Researcher: The target is a PepSY domain-containing protein from Rhizobium, possibly just one domain of it: MNATSEQHAISLAKAFATEKGLRFEEPISARHLAVDQYLVTFAVEGASDPNTVIDPPEFIVQVDLGRNEVTLLPAM

The starting binder is a nanobody: QVQLQESGGGLVQAGGSLRLSCAASGNLSSILAMGWYRQAPGKERELVAGIYSVGLIYYADSVKGRFTISRDNAKNTVYLQMNSLKPEDTAVYYCAVTRLPDDDDSRFSIYWGQGTQVTVSS

Predicted complex (target, then binder):
């Protein structure tokens, strides 16, 4: 796994989330799924605020650098 | 549907500087990233620097502290300022734009410029 590829995947996932109007906050984490495939997990903005209830509190973007794909994963 | 025009390459002695420019035109909606790749003879194309729609900037470890990427949004132009050039920076440099073409399609497209030669002599 190349650290450069992971950083690129995270940056693309952030750009994608912003382009789709998805609001999020730190932390953002990435998990290597397969060759050139990353799962990038975002906390929904406000999920850490005890005065709000957000369900689900996270969303996941899959980045496939080999197939040039960026996908918002369904909640299921 | 995106046209990229690169300029600024050339021959320079080690330690010198060059500034690359890439003017983008055509359909510029839904851009995720703009950046520079390079390819030396016999090597694979590598990402050198990227600037993302959210303002994040990426640099390859080999160029950190020497290269600076910037963007002029009014001109849809991205720049690569290359300082302290080394012979190992010799390559064809390609401008690239990553664009998300449709809401129903998750596939992004990468558009490439023609490339501009950078040659660093010792």
């Amino acid at each position: 796994m190349n650290a450069t590829s992971e950083q690129h995947a995270i940056s693309l996932a952030k750009a994608f989330a912003t382009e789709k109007g998805l609001r999020f906050e730190e932390p953002i984490s990435a998990r290597h799924l397969a060759v050139d495939q990353y799962l990038v997990t975002f906390a929904v903005e406000g999920a850490s605020d005890p005065n709000t209830v957000i369900d689900p509190p996270e969303f996941i973007v899959q980045v496939d650098l080999g197939r040039n794909e960026v996908t918002l994963l369904p909640a299921m | 549907q995106v046209q990229l025009q690169e300029s600024g390459g050339g021959l320079v002695q080690a330690g010198g500087s060059l500034r690359l420019s890439c003017a983008a035109s055509g359909n510029l909606s839904s851009i995720l990233a703009m950046g520079w790749y390079r390819q030396a003879p016999g090597k694979e194309r590598e990402l050198v620097a990227g600037i993302y729609s959210v303002g994040l900037i990426y640099y390859a470890d080999s160029v950190k502290g020497r290269f600076t990427i910037s963007r002029d949004n009014a001109k849809n132009t991205v720049y690569l300022q290359m300082n302290s050039l080394k012979p190992e920076d010799t390559a064809v440099y390609y401008c690239a734009v990553t664009r998300l073409p449709d809401d129903d399609d998750s596939r992004f497209s990468i558009y490439w410029g023609q490339g501009t030669q950078v040659t660093v002599s010792s």

How does it sit?

Modeller: The structures and binding effects here are computed predictions, plausible but unmeasured. Numbering runs sequentially along each chain, not by an antibody scheme.

The binder lies against a target helix. In CDR1, Ser30 hydrogen-bonds to target Glu19, and Leu32 touches target Ala15. In CDR2, Tyr52 and Tyr58 hydrogen-bond to target His8 and Thr4 respectively, while Val54 and Leu56 rest against target Lys14. In CDR3, Leu100 meets target Phe16, and the backbones of Ser106 and Phe108 pair with a target strand.

Researcher: Does Tyr52Arg/Leu56Tyr strengthen the binder's hold?

Modeller: No, predicted binding gets far weaker. Tyr52 sits against target His8, Ser11 and Leu12, and Leu56 against target Ser11 and Lys14, but the variant has no reliable placement. Losing the ring at 52 or adding positive charge near target Lys14 could be responsible, as could the bulk at 56.

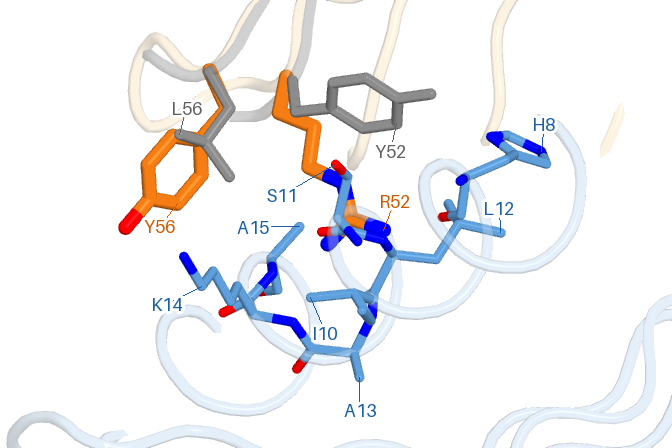
Tyr52Arg/Leu56Tyr overlaid on the earlier pose near target His8, Ser11, Leu12 and Lys14, with old side chains gray, new ones orange and target residues blue. Dashes in these pictures mark polar contacts in a single prediction; some don't hold up in repeat predictions, and the text doesn't count them.

Researcher: What would you expect from Val54Gln/Leu100Asp?

Modeller: Probably much weaker binding. Val54 touches target Lys14 and Thr18, and Leu100 covers target Phe16. With both made polar, no convincing complex emerges, perhaps because these spots need nonpolar cover.

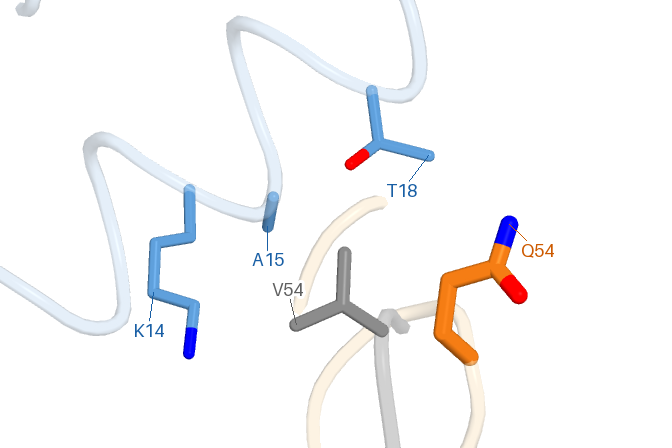
Val54Gln beside target Lys14, Ala15 and Thr18.

Researcher: Should Thr98Ile/Phe108Met bind worse than the starting design?

Modeller: No, it is predicted to bind better, and becomes the best design so far. Thr98 only grazes target Leu12, whereas Ile98 settles against it. Met108 loses phenylalanine's contact with target Glu69 but keeps Leu12, Val70 and the backbone bond to Asn68. Binder Val54 also gains target Ala15. Better hydrophobic packing around Leu12 is a plausible reason, though neither swap can be credited alone.

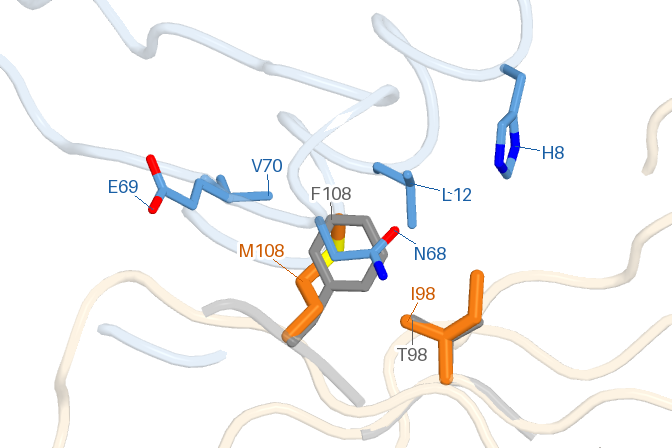
Thr98Ile/Phe108Met with target His8, Leu12, Asn68, Glu69 and Val70.

Researcher: Does adding Ala33Val/Ile98Val tighten the hold?

Modeller: No, modelled binding weakens. Ala33 scarcely reaches target Leu12, while Ile98 lies against it. Enlarging one and shortening the other may spoil that fit, but the new arrangement is too uncertain to tell.

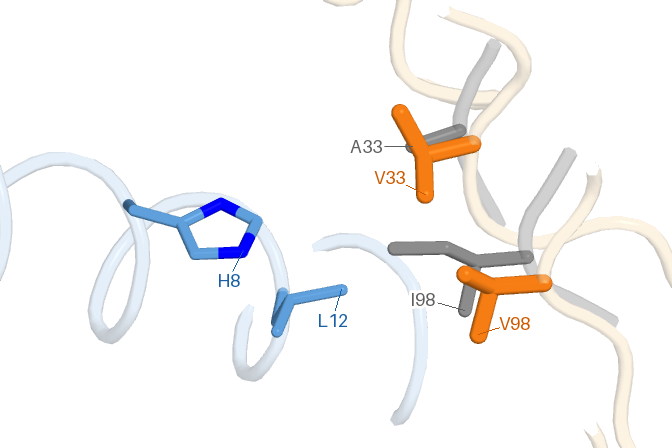
Ala33Val/Ile98Val near target His8 and Leu12.

Researcher: What should Met108Lys do to binding?

Modeller: It is expected to weaken it greatly. Met108 lies against target Leu12 and Val70, and with lysine the binder finds no dependable position. Lysine is similarly long and flexible, so the likely cost is burying a charge among hydrophobic side chains.

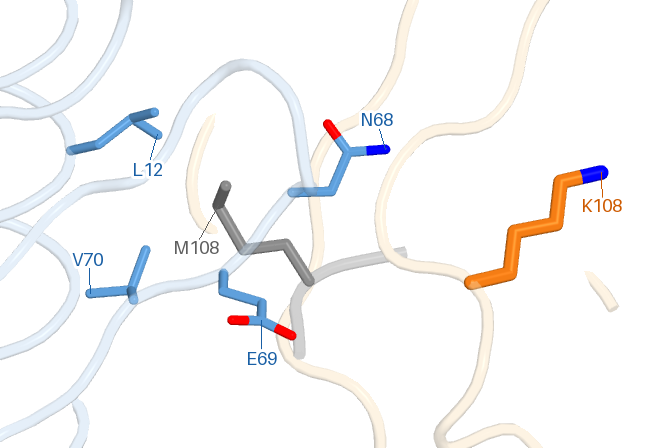
Met108Lys overlaid on the earlier pose, with target Leu12, Asn68, Glu69 and Val70.

Researcher: Would Leu32Phe/Ile110Leu bind worse than the best design so far?

Modeller: Yes, far worse in the prediction. In that design, Leu32 touches target Leu12 and Ala15, and Ile110 touches target Asn68. The variant cannot be placed with confidence. Both swaps stay hydrophobic, which suggests a problem of size or shape.

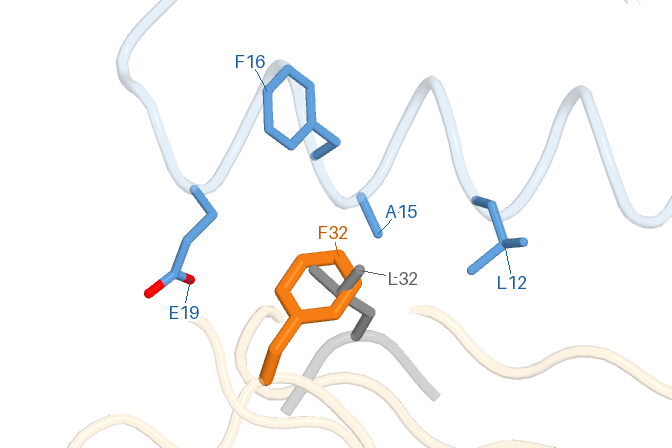
Leu32Phe beside target Leu12, Ala15, Phe16 and Glu19.

Researcher: Does Tyr58His/Ser106Asp strengthen binding?

Modeller: No, predicted binding stays roughly where it is, so neither swap is kept. His58 retains target Gln7 but loses tyrosine's hydrogen bond to target Thr4. Asp106, like serine, touches target Thr71 and bonds to target Val70 through the backbone, which may explain why a different side chain is tolerated.

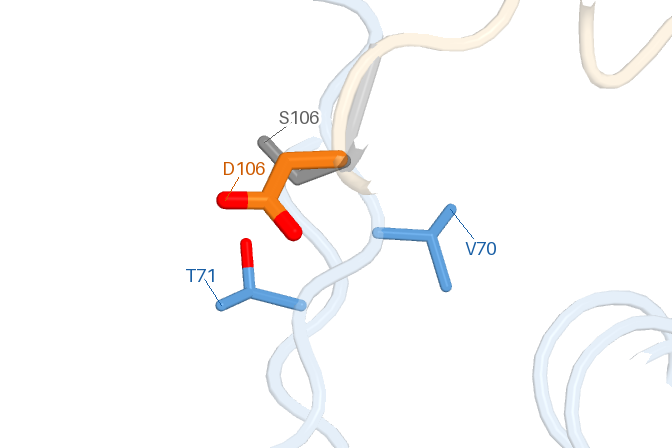
Ser106Asp with target Val70 and Thr71.

Researcher: What do you expect of Asp104Gln/Ile110Arg?

Modeller: A large drop in predicted binding. Asp104 has no consistent target partner, Ile110 rests on target Asn68, and the variant's docking is unresolved. Arginine may suit that contact poorly, or losing Asp104 may disturb CDR3.

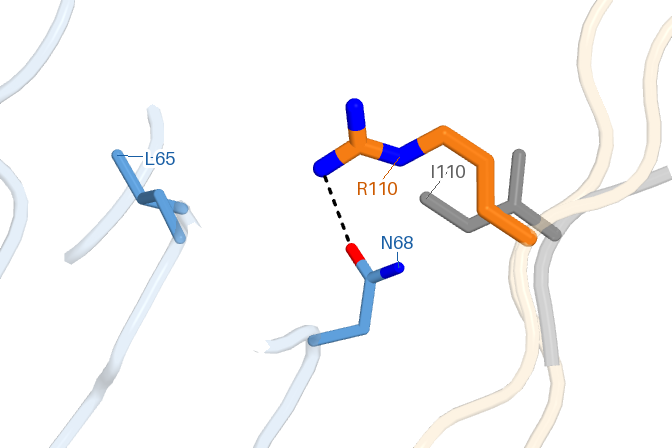
Ile110Arg near target Leu65 and Asn68.

Researcher: Should Leu56Asp bind worse than the best design so far?

Modeller: No, it is predicted to bind far better, and is carried forward. Leucine merely rests against target Ser11 and Lys14. Aspartate keeps both contacts, adding a hydrogen bond to Ser11 and a salt bridge to Lys14. A carboxylate appears well matched to this pairing of a hydroxyl and a positive charge.

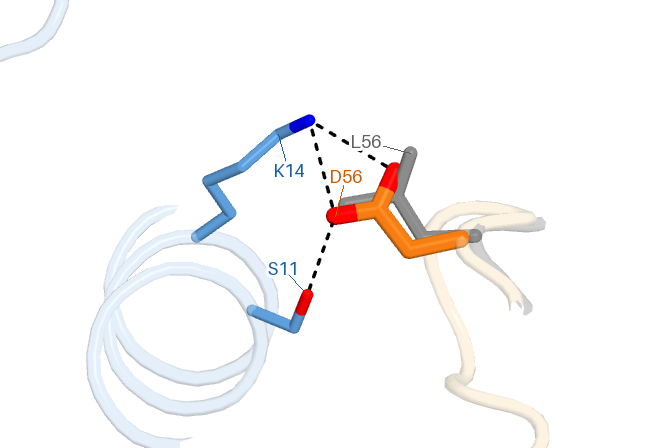
Leu56Asp with target Ser11 and Lys14.

Researcher: Does Asp56Glu strengthen the hold?

Modeller: No, computed binding gets weaker, so Asp56 stays. Glutamate preserves the hydrogen bond and salt bridge but no longer packs against target Ser11. With charge unchanged, the shorter side chain seems to fit more snugly.

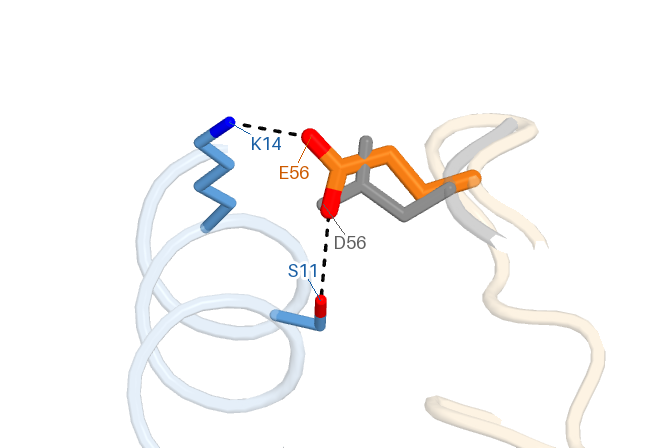
Asp56Glu with target Ser11 and Lys14.

Researcher: What would Ile98Leu/Leu100Trp do?

Modeller: The prediction is much weaker binding. Leu98 still touches target Leu12, and Trp100 keeps target Phe16 while also reaching Lys20 and Val70. These contacts don't explain the loss, but they show that touching more of the target need not help.

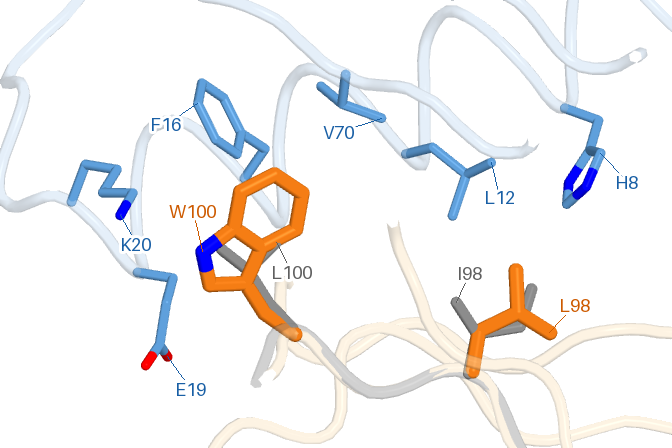
Ile98Leu/Leu100Trp among target Leu12, Phe16, Lys20 and Val70.

Researcher: Would Tyr52Phe bind worse than the best design so far?

Modeller: Yes, it is expected to be far worse. The ring still lies against target His8, Ser11 and Leu12, but the hydrogen bond to His8 is gone. Only a hydroxyl has been removed, which points to that bond as an anchor.

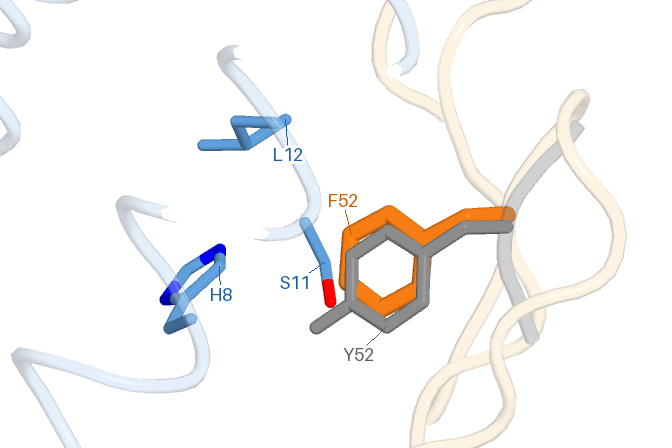
Tyr52Phe with target His8, Ser11 and Leu12.

Researcher: Does Tyr58Val improve the grip?

Modeller: Yes, predicted binding strengthens, making this the best design so far. Valine keeps target Gln7 and gives up the contact and hydrogen bond with target Thr4, so this tyrosine looks dispensable. His58 has the same contact without a gain, albeit alongside another swap. Valine's compact, nonpolar shape may help, but contacts alone don't settle it.

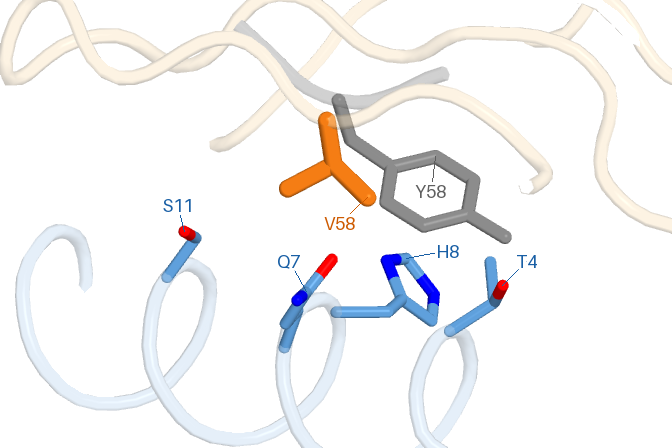
Tyr58Val near target Thr4, Gln7, His8 and Ser11.

Researcher: What effect, if any, should Tyr52Ile have?

Modeller: A steep fall in modelled binding. Isoleucine offers neither the flat ring nor the hydroxyl that bonds to target His8, and no trustworthy binding arrangement appears. That fits a specific need for tyrosine.

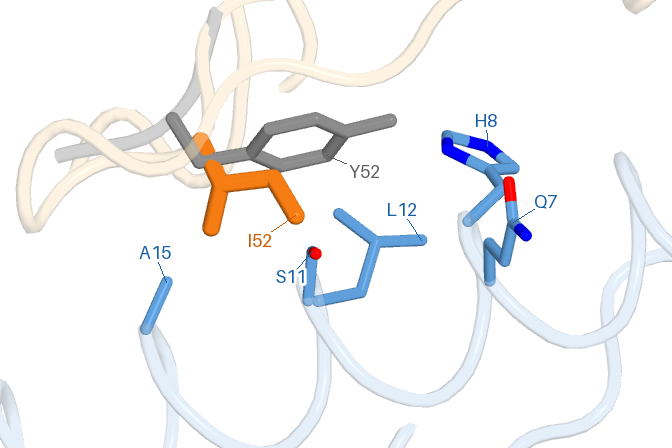
Tyr52Ile overlaid on the earlier pose, near target His8, Ser11 and Leu12.

Researcher: Should Ser30Met/Val58Met bind worse than the best design so far?

Modeller: Yes, it is predicted to be worse. Met30 touches target Glu19 but loses serine's hydrogen bond to it. Met58 reaches target Thr4 and His8 as well as Gln7, and binder Leu32 picks up target Leu12. The lost bond or extra bulk at 58 may outweigh the added packing.

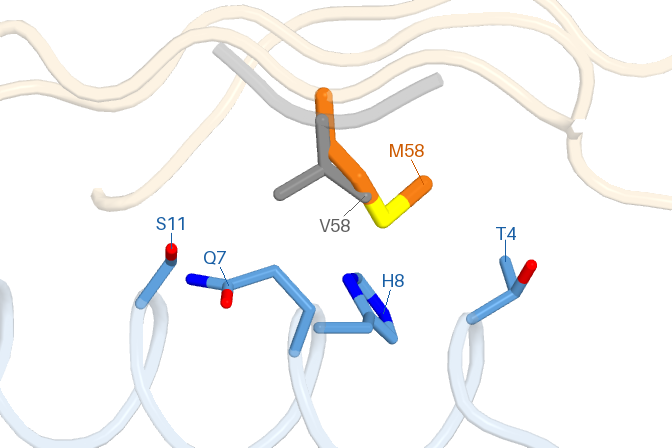
Val58Met near target Thr4, Gln7, His8 and Ser11.

Researcher: Does Ile31Val strengthen binding?

Modeller: No, computed binding is about the same, and Ile31 stays. Neither side chain makes lasting contact with the target, so trimming it presumably matters little.

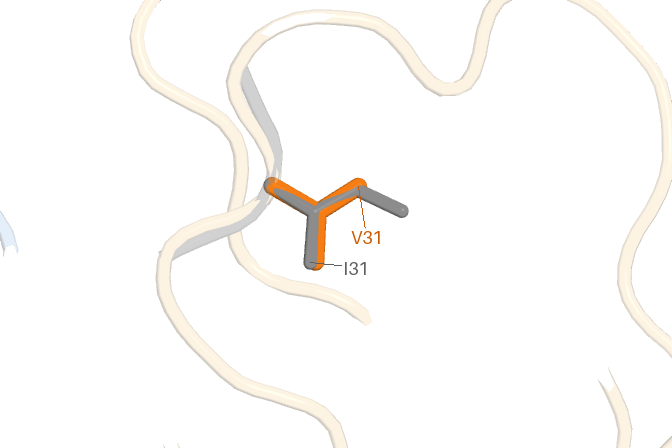
Ile31Val, with no target residue close enough to draw.

Researcher: Which design is best overall?

Modeller: The one carrying Leu56Asp/Tyr58Val/Thr98Ile/Phe108Met, which has a confidently modelled interface and is predicted to bind far better than the start: QVQLQESGGGLVQAGGSLRLSCAASGNLSSILAMGWYRQAPGKERELVAGIYSVGDIVYADSVKGRFTISRDNAKNTVYLQMNSLKPEDTAVYYCAVIRLPDDDDSRMSIYWGQGTQVTVSS

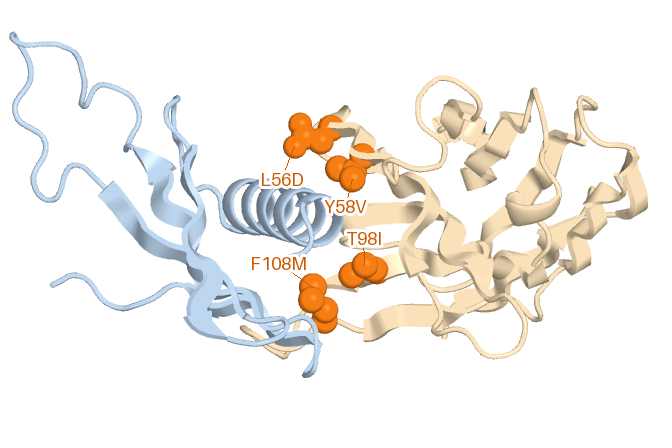
The final complex, with the target pale blue, the binder pale orange and side chains that differ from the start as orange spheres.

Researcher: What does this target want from a binder?

Modeller: Along the helix, the predictions favor precise polar partners: tyrosine at binder position 52 for target His8, and aspartate at 56, ahead of glutamate or leucine, for target Ser11 and Lys14. At 58 they favor a compact valine beside target Gln7.

Around target Leu12, Ala15, Phe16 and Val70, they favor medium-sized hydrophobic side chains: binder Leu32, Ile98, Leu100 and Met108, with Ile110 against target Asn68. The favored design also keeps its backbone pairing with the strand and Ser30's hydrogen bond to target Glu19, while binder Asp105 and Arg107 form salt bridges to target Lys20 and Glu69 respectively.

They argue against removing the hydroxyl at 52 or putting lysine at 108. Larger aromatics at 32 or 100 and charges at 100 or 110 also look risky, though that evidence comes only from paired swaps.